Tuning a minibinder against a Rhodobacterales transporter associated domain

The starting design is a helical minibinder of 94 residues, lying mostly against the strands of a transporter associated domain-containing protein from Rhodobacterales.

Target sequence: MLVNFYTPREDDHELILATRLDILGALPRVGDEIHIDDFQGVVSVVRWRIKDEKRLVAVMVDERSLD

Starting binder: SSAESARRRAQEYLNKLDKEEETIQEVVKKLAKVLGEDPDKVDESMTSKQYIEYYQKAYKKASPEKRKEMIEILKEAYEKGNVDAKRILKALLQ

Co-folded model of the target and the binder:
Amino acid sequence: MLVNFYTPREDDHELILATRLDILGALPRVGDEIHIDDFQGVVSVVRWRIKDEKRLVAVMVDERSLD
Amino acid sequence: SSAESARRRAQEYLNKLDKEEETIQEVVKKLAKVLGEDPDKVDESMTSKQYIEYYQKAYKKASPEKRKEMIEILKEAYEKGNVDAKRILKALLQ
């Protein structure tokens, strides 16, 4: 099952990380803090896209300075 | 509140994502076939920066025929709504 992390940008979203659930270990929840390399943010939406045999979870992350 | 505004904005972008006909993973598997790589090994975790750097290097090493095939794959993905394919395509054509 695919898990893609995105952040909103002014024009379009930006892909931060493309991964799989078995690599990631678990799905994030709304409100979770996310650190991916230099990117930091808080999960705002977790959306399941299930169409035909394709399963994608899109995780939207609001970029923030997390200390 | 800023949290409510961020959530609404995220849902707007997710609605745009619902119109993508190909995921970035599907695009990358097509590119792997052109490059003679195992499509199933492209399932590793990668950031968009890592994708761009990898395909810039692969494009420079590729034959003219393979370069043309890579461009067509990325163009088709962008026409089908994948903006990350556009970002990769732009990086290849610099």
């Amino acid at each position: 099952m695919l898990v893609n992390f995105y952040t909103p940008r002014e024009d379009d979203h930006e892909l931060i990380l493309a991964t799989r659930l078995d690599i990631l270990g678990a799905l994030p929840r709304v409100g979770d803090e996310i650190h991916i390399d230099d990117f930091q943010g808080v999960v705002s939406v977790v959306r399941w896209r299930i169409k035909d045999e394709k399963r994608l979870v899109a995780v939207m992350v609001d970029e923030r300075s997390l200390d | 509140s800023s949290a409510e505004s961020a959530r609404r904005r995220a849902q707007e972008y997710l609605n745009k994502l619902d119109k993508e006909e190909e995921t970035i993973q599907e695009v990358v598997k097509k590119l792997a076939k052109v490059l003679g790589e195992d499509p199933d090994k492209v399932d590793e975790s990668m950031t968009s920066k890592q994708y761009i750097e990898y395909y810039q290097k692969a494009y420079k090493k590729a034959s003219p025929e393979k370069r043309k095939e890579m461009i067509e794959i990325l163009k088709e993905a962008y026409e089908k709504g994948n903006v990350d394919a556009k970002r990769i395509l732009k990086a290849l054509l610099q």

All structures and binding effects here are computational predictions, not measurements.

On binder helix 1, Y13 rests against target P8, D12 and H13, L14 covers target V45, R47 and M60, and D18 forms salt bridges with target R47 and R49. On helix 2, Q25 reaches target L2 and N4. Binder I24, S48, Y51 and D84 gather around target L15, while the backbone of binder M46 pairs with that of target A18. This design is the current lead as we begin.

1. What happens to binding if we introduce A3I? Predicted binding stays put. Neither alanine nor isoleucine keeps a steady hold on the target from this spot early in helix 1, so the extra hydrophobic surface seems to have nothing to cover. The swap is not kept.

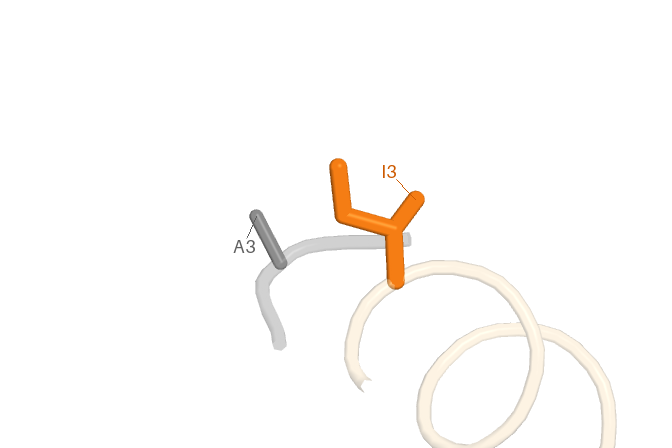
A3I, with the old binder laid onto the new pose, the old side chain gray and the new one orange; target residues, blue in other close-ups, are too distant to draw. Only one of the repeated predictions is pictured each time, with dashes for its possible hydrogen bonds; the text goes by what most predictions agree on, which may be fewer bonds.

2. Does I24F raise binding? It doesn't; predicted binding is flat. Phenylalanine preserves this helix 2 position's contact with target L15 and also reaches target A18, but binder Y51 loses touch with that leucine. The larger ring appears to redistribute hydrophobic contact, and isoleucine stays.

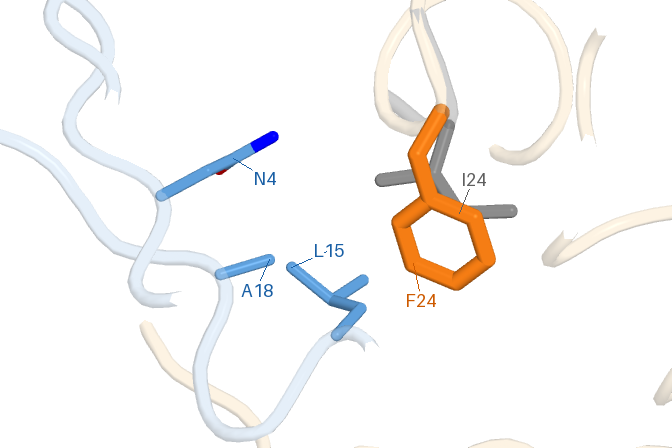
I24F with target N4, L15 and A18.

3. Can we make A6M without losing binding? Yes, binding is expected to hold steady. Alanine in helix 1 only grazes target D62, and methionine does no more, as a nonpolar chain has little to offer a carboxylate. The current lead is unchanged.

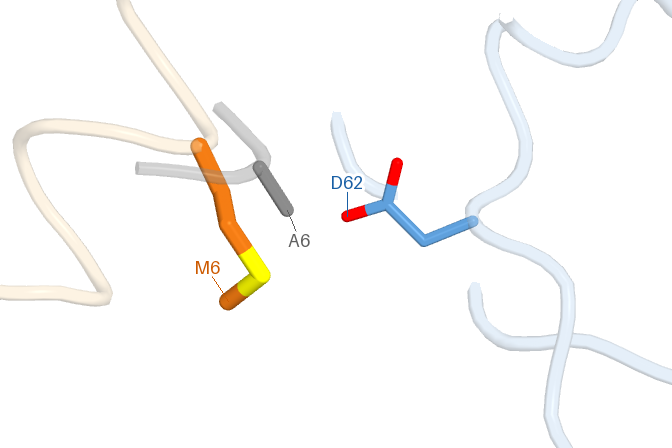
A6M beside target D62.

4. Does K16Y improve binding, or is it a liability? Neither; it is predicted to be neutral. The helix 1 lysine brushes target D11 and D12, whereas tyrosine leans on target H13. Binder R87 also gains a salt bridge to target D12, but these additions bring no clear benefit and lysine remains.

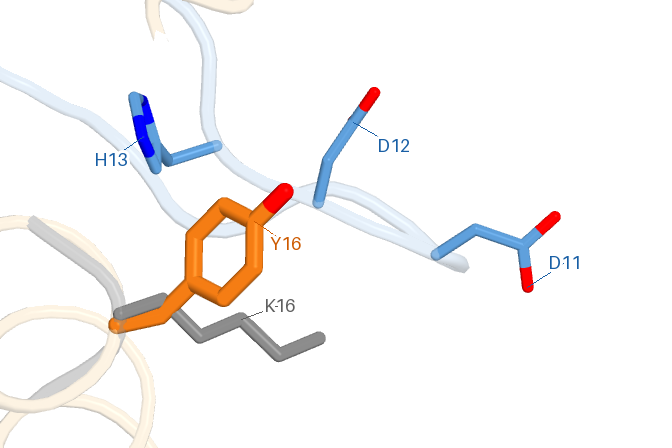
K16Y with target D11, D12 and H13.

5. If we introduce D18E, how does binding respond? Computed binding stays about level. Aspartate in helix 1 pairs with both target R47 and R49. The longer glutamate lies against R47 and keeps that salt bridge, but holds R49 only through a backbone hydrogen bond. The added packing may offset the lost charge pair, and the swap is set aside.

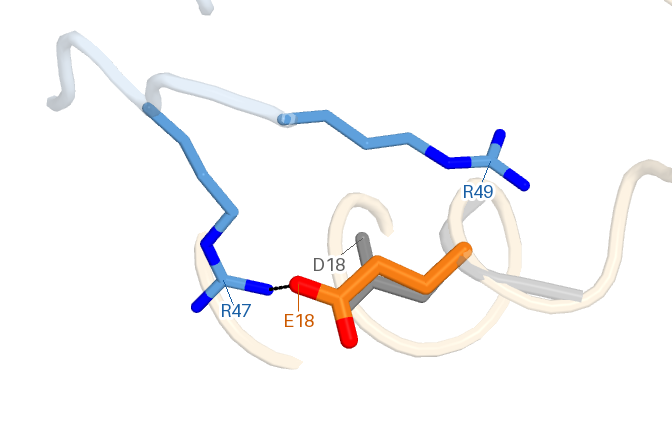
D18E with target R47 and R49.

6. Will Y51P raise binding? It won't; it lowers predicted binding. Tyrosine in helix 3 covers target L15 and A18, and the proline variant cannot be placed reliably on the target. Proline removes the aromatic ring and tends to disrupt helices, so either effect could be responsible. Tyrosine stays.

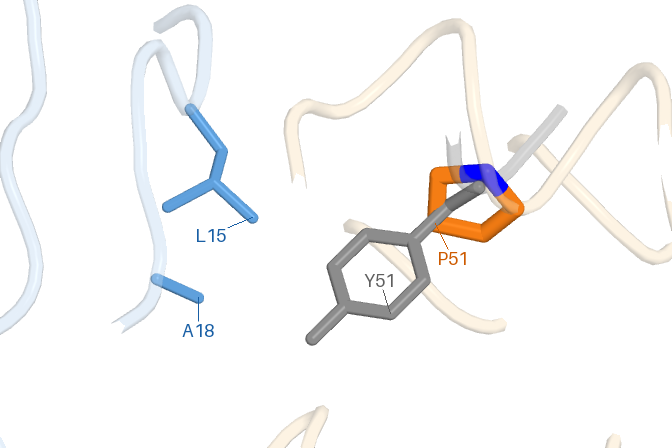
Y51P with target L15 and A18.

7. Can T47Y go in at no cost to binding? Yes, modelled binding holds. This loop threonine skims the target, while tyrosine settles against target L17, I36 and D37. However, binder S48 and D84 lose contacts with target L15, and binder Y51 leaves target A18. It looks like an even trade and is not carried forward.

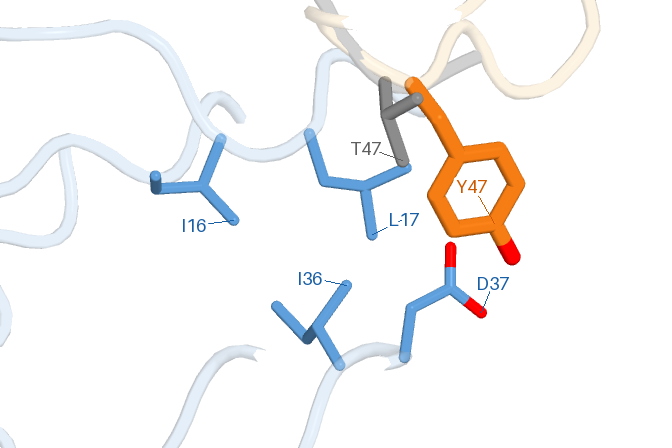
T47Y with target I16, L17, I36 and D37.

8. Is I24K an improvement or a liability? It is predicted to be a severe liability. Isoleucine sits against target L15, and with lysine no trustworthy arrangement of the complex emerges. Since phenylalanine is tolerated here, the likely problem is putting a charge into a hydrophobic contact. The swap is dropped.

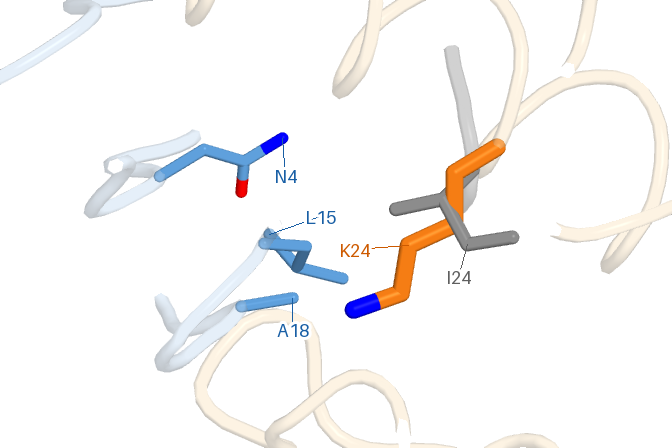
I24K, with the variant laid onto the earlier design's pose, alongside target N4, L15 and A18.

9. What does M46V do to binding? Predicted binding stays where it is. This loop residue hydrogen-bonds to target A18 backbone to backbone, which valine does just as methionine does. That probably explains why the side chain matters little, and we keep methionine.

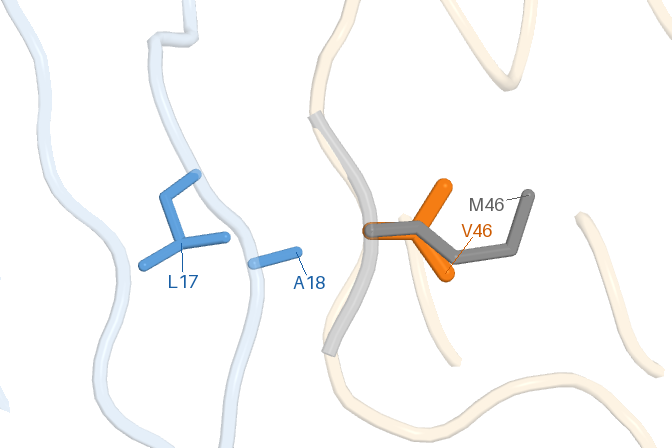
M46V with target L17 and A18.

10. Does Q25S strengthen binding? It doesn't; computed binding falls. Glutamine extends from helix 2 to touch target L2 and hydrogen-bond with target N4, whereas the serine variant's placement is uncertain. Serine is also polar but may be too short to span the gap, so glutamine is retained.

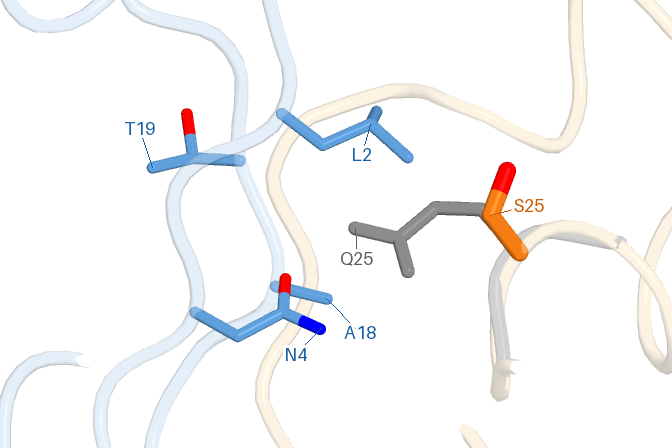
Q25S with target L2, N4, A18 and T19.

11. Can we use K16H without giving up binding? Yes, binding is predicted to hold. Lysine's faint contact with target D11 and D12 gives way to a histidine with no lasting partner. Together with the tyrosine variant, this suggests that binder position 16 contributes little. The current lead stands.

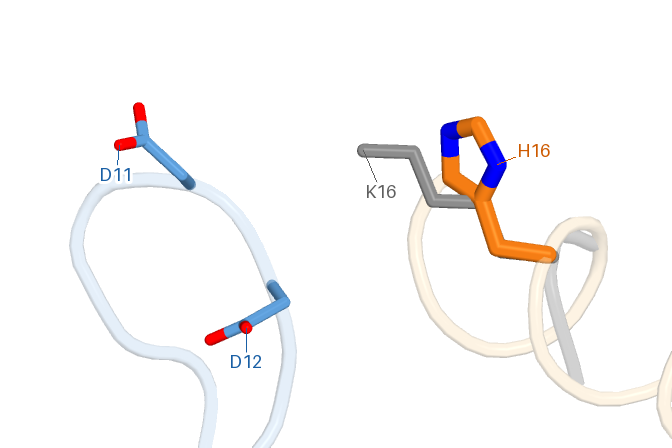
K16H with target D11 and D12.

12. Does Y13Q help binding or hurt it? It improves predicted binding. Glutamine keeps tyrosine's packing against target P8, D12 and H13 and adds target M60. It exchanges a hydrogen bond to the target R9 backbone for bonds to the backbone and side chain of target H13, suggesting that a flexible amide suits this strand edge. Elsewhere, binder R9 and K16 gain salt bridges to target D62 and D12 respectively, and hydrogen bonds to target R47 shift from binder L14 and N15 to Q11. This variant becomes the current lead.

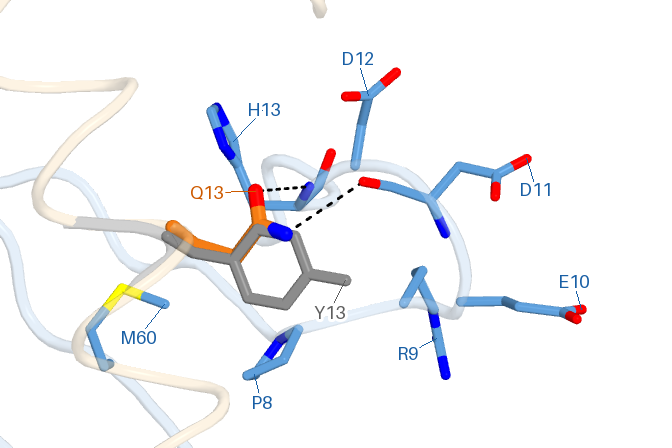
Y13Q with target P8, R9, E10, D11, D12, H13 and M60.

13. With Y13Q in place, what happens if we add L17M? Modelled binding stays put. Like leucine, methionine in helix 1 touches target Y6 and H13 and bonds to target R49 through its backbone. It also reaches target M60, but binder Q13 loses that same contact, perhaps cancelling the gain. Leucine stays.

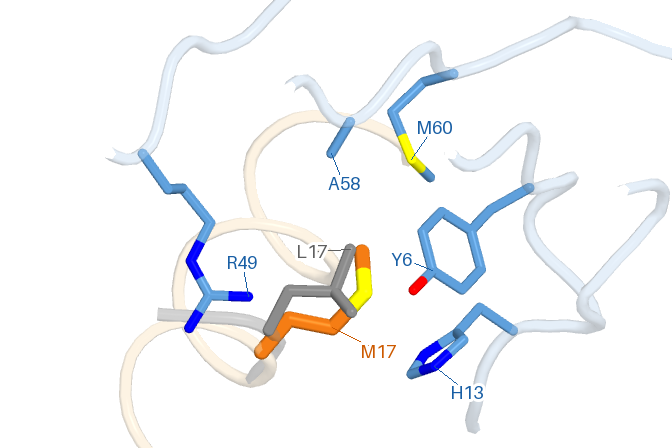
L17M with target Y6, H13, R49, A58 and M60.

14. Does M46F raise binding? It doesn't; the prediction is flat. Phenylalanine preserves the backbone bond to target A18 and adds packing there, while binder Y51 loses A18 and binder S48 loses its packing against target L15. More bulk in this loop again seems to displace neighbours, and the swap is left out.

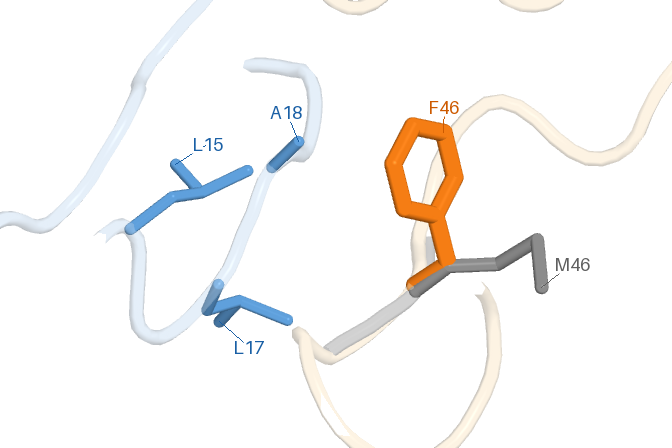
M46F with target L15, L17 and A18.

15. Can we make R9M without worrying about binding? Yes, binding is expected to stay steady. The helix 1 arginine touches target P8 and forms a salt bridge with target D62, while methionine merely grazes target R9 and E10. The contacts do not explain why that loss is tolerated. Arginine remains in the current lead.

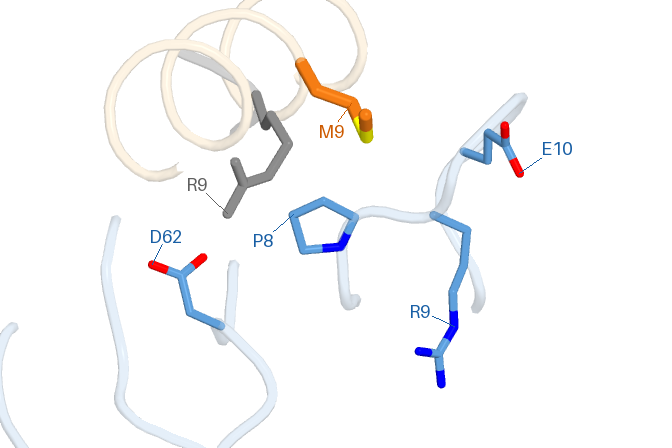
R9M with target P8, R9, E10 and D62.

16. Does Q11Y improve binding, or is it a liability? It improves computed binding. Glutamine in helix 1 hydrogen-bonds to target R47, whereas tyrosine lies against target V45. Covering that hydrophobic side chain plausibly outweighs the lost hydrogen bonds, which include those from binder Q13 to the target H13 side chain and from the binder E20 backbone to target R49. The current lead now carries Q11Y/Y13Q.

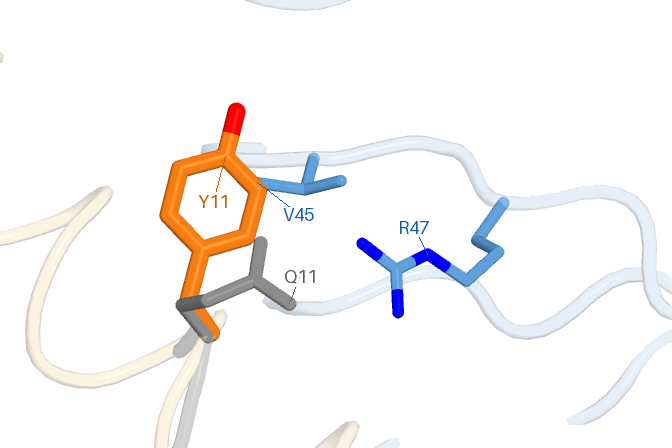
Q11Y with target V45 and R47.

17. What happens to binding when we add E20Q? Predicted binding increases. In the current lead, this loop glutamate hydrogen-bonds to target H13, while glutamine only brushes target Y6 and H13. Binder Q13 regains its bond to the H13 side chain and adds one to the target D12 backbone, and binder D18 now rests against target R49. The benefit may therefore be indirect, with the histidine freed for another partner. The current lead becomes Q11Y/Y13Q/E20Q.

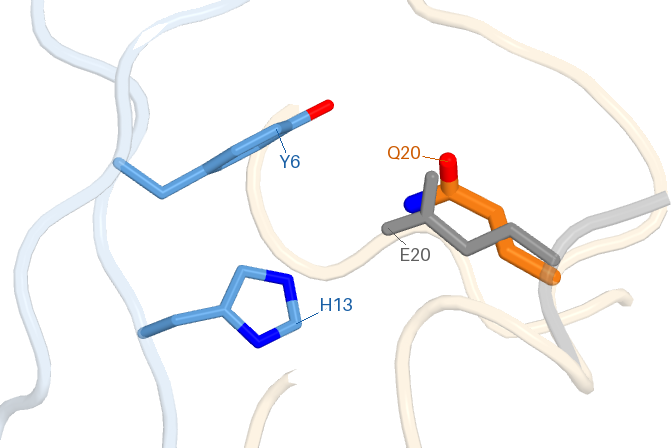
E20Q with target Y6 and H13.

18. Will L14Y raise binding? It won't; it lowers modelled binding. Tyrosine meets target V45, R47 and M60 as leucine does, but binder Y11 loses V45, and binder A6 and R9 lose their contacts with target D62. The bigger ring probably nudges helix 1 out of its seat, so leucine is kept.

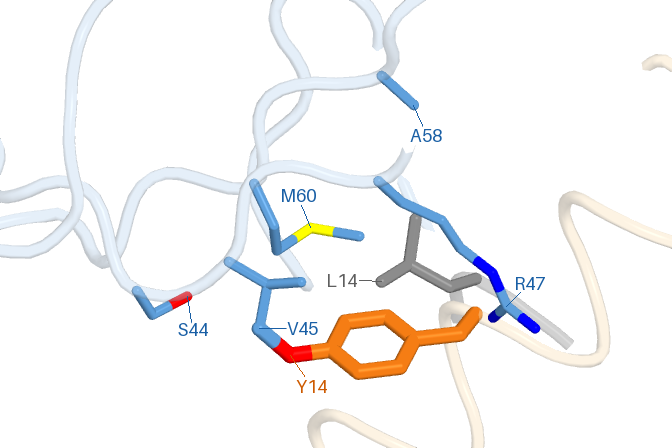
L14Y with target S44, V45, R47, A58 and M60.

19. Can Q13K go in without a loss of binding? No, binding is predicted to drop. Lysine still touches target P8, D12 and M60, but it leaves target H13 and bonds to the backbone of target R9 and E10 instead. The original tyrosine also bonds to that R9 backbone rather than to H13, so glutamine's advantage may lie in an amide that can both donate and accept hydrogen bonds at the histidine. Glutamine stays.

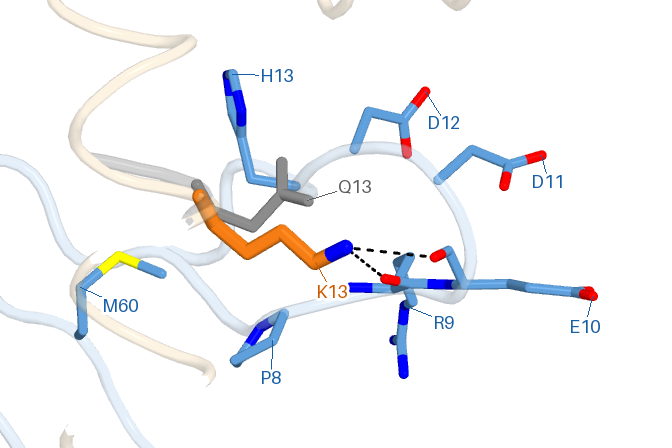
Q13K with target P8, R9, E10, D11, D12, H13 and M60.

The best design overall is Q11Y/Y13Q/E20Q. It is predicted to bind far better than the starting design, and its interface is modelled with confidence.

Final binder: SSAESARRRAYEQLNKLDKQEETIQEVVKKLAKVLGEDPDKVDESMTSKQYIEYYQKAYKKASPEKRKEMIEILKEAYEKGNVDAKRILKALLQ

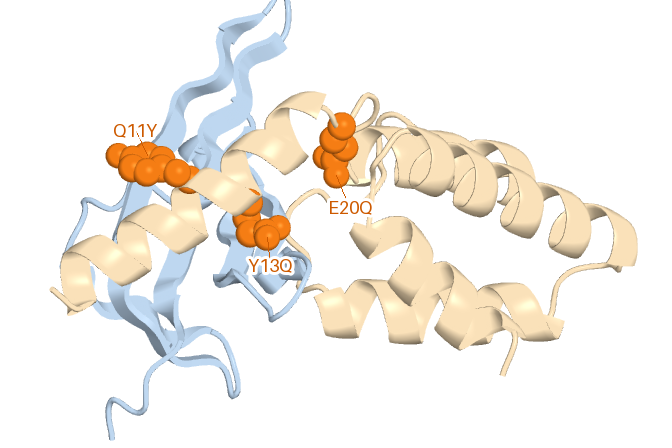
The whole final complex, with the target pale blue, the binder pale orange and the side chains changed by Q11Y/Y13Q/E20Q as orange spheres.

So what does this target want from a binder? Along helix 1, the predictions favor tyrosine at position 11 and leucine at 14 over the patch around target V45, and glutamine at 13 to hydrogen-bond with target H13. Either acidic residue serves at binder position 18, facing target R47 and R49, while neutral glutamine is preferred to glutamate at 20.

Around target L15 and A18, the predictions favor a hydrophobic residue at binder position 24 and keeping tyrosine at 51, with glutamine at 25 reaching target L2 and N4. Binder position 46 works mainly through its backbone and accepts several hydrophobic side chains, and positions 3, 6, 9, 16, 17 and 47 tolerate the swaps tried.

Above all, the predictions argue against lysine at binder position 24. They also disfavor proline at 51, a short serine at 25, a bulky tyrosine at 14 and lysine at 13, and they show little reward for a new contact that costs a neighbour its own.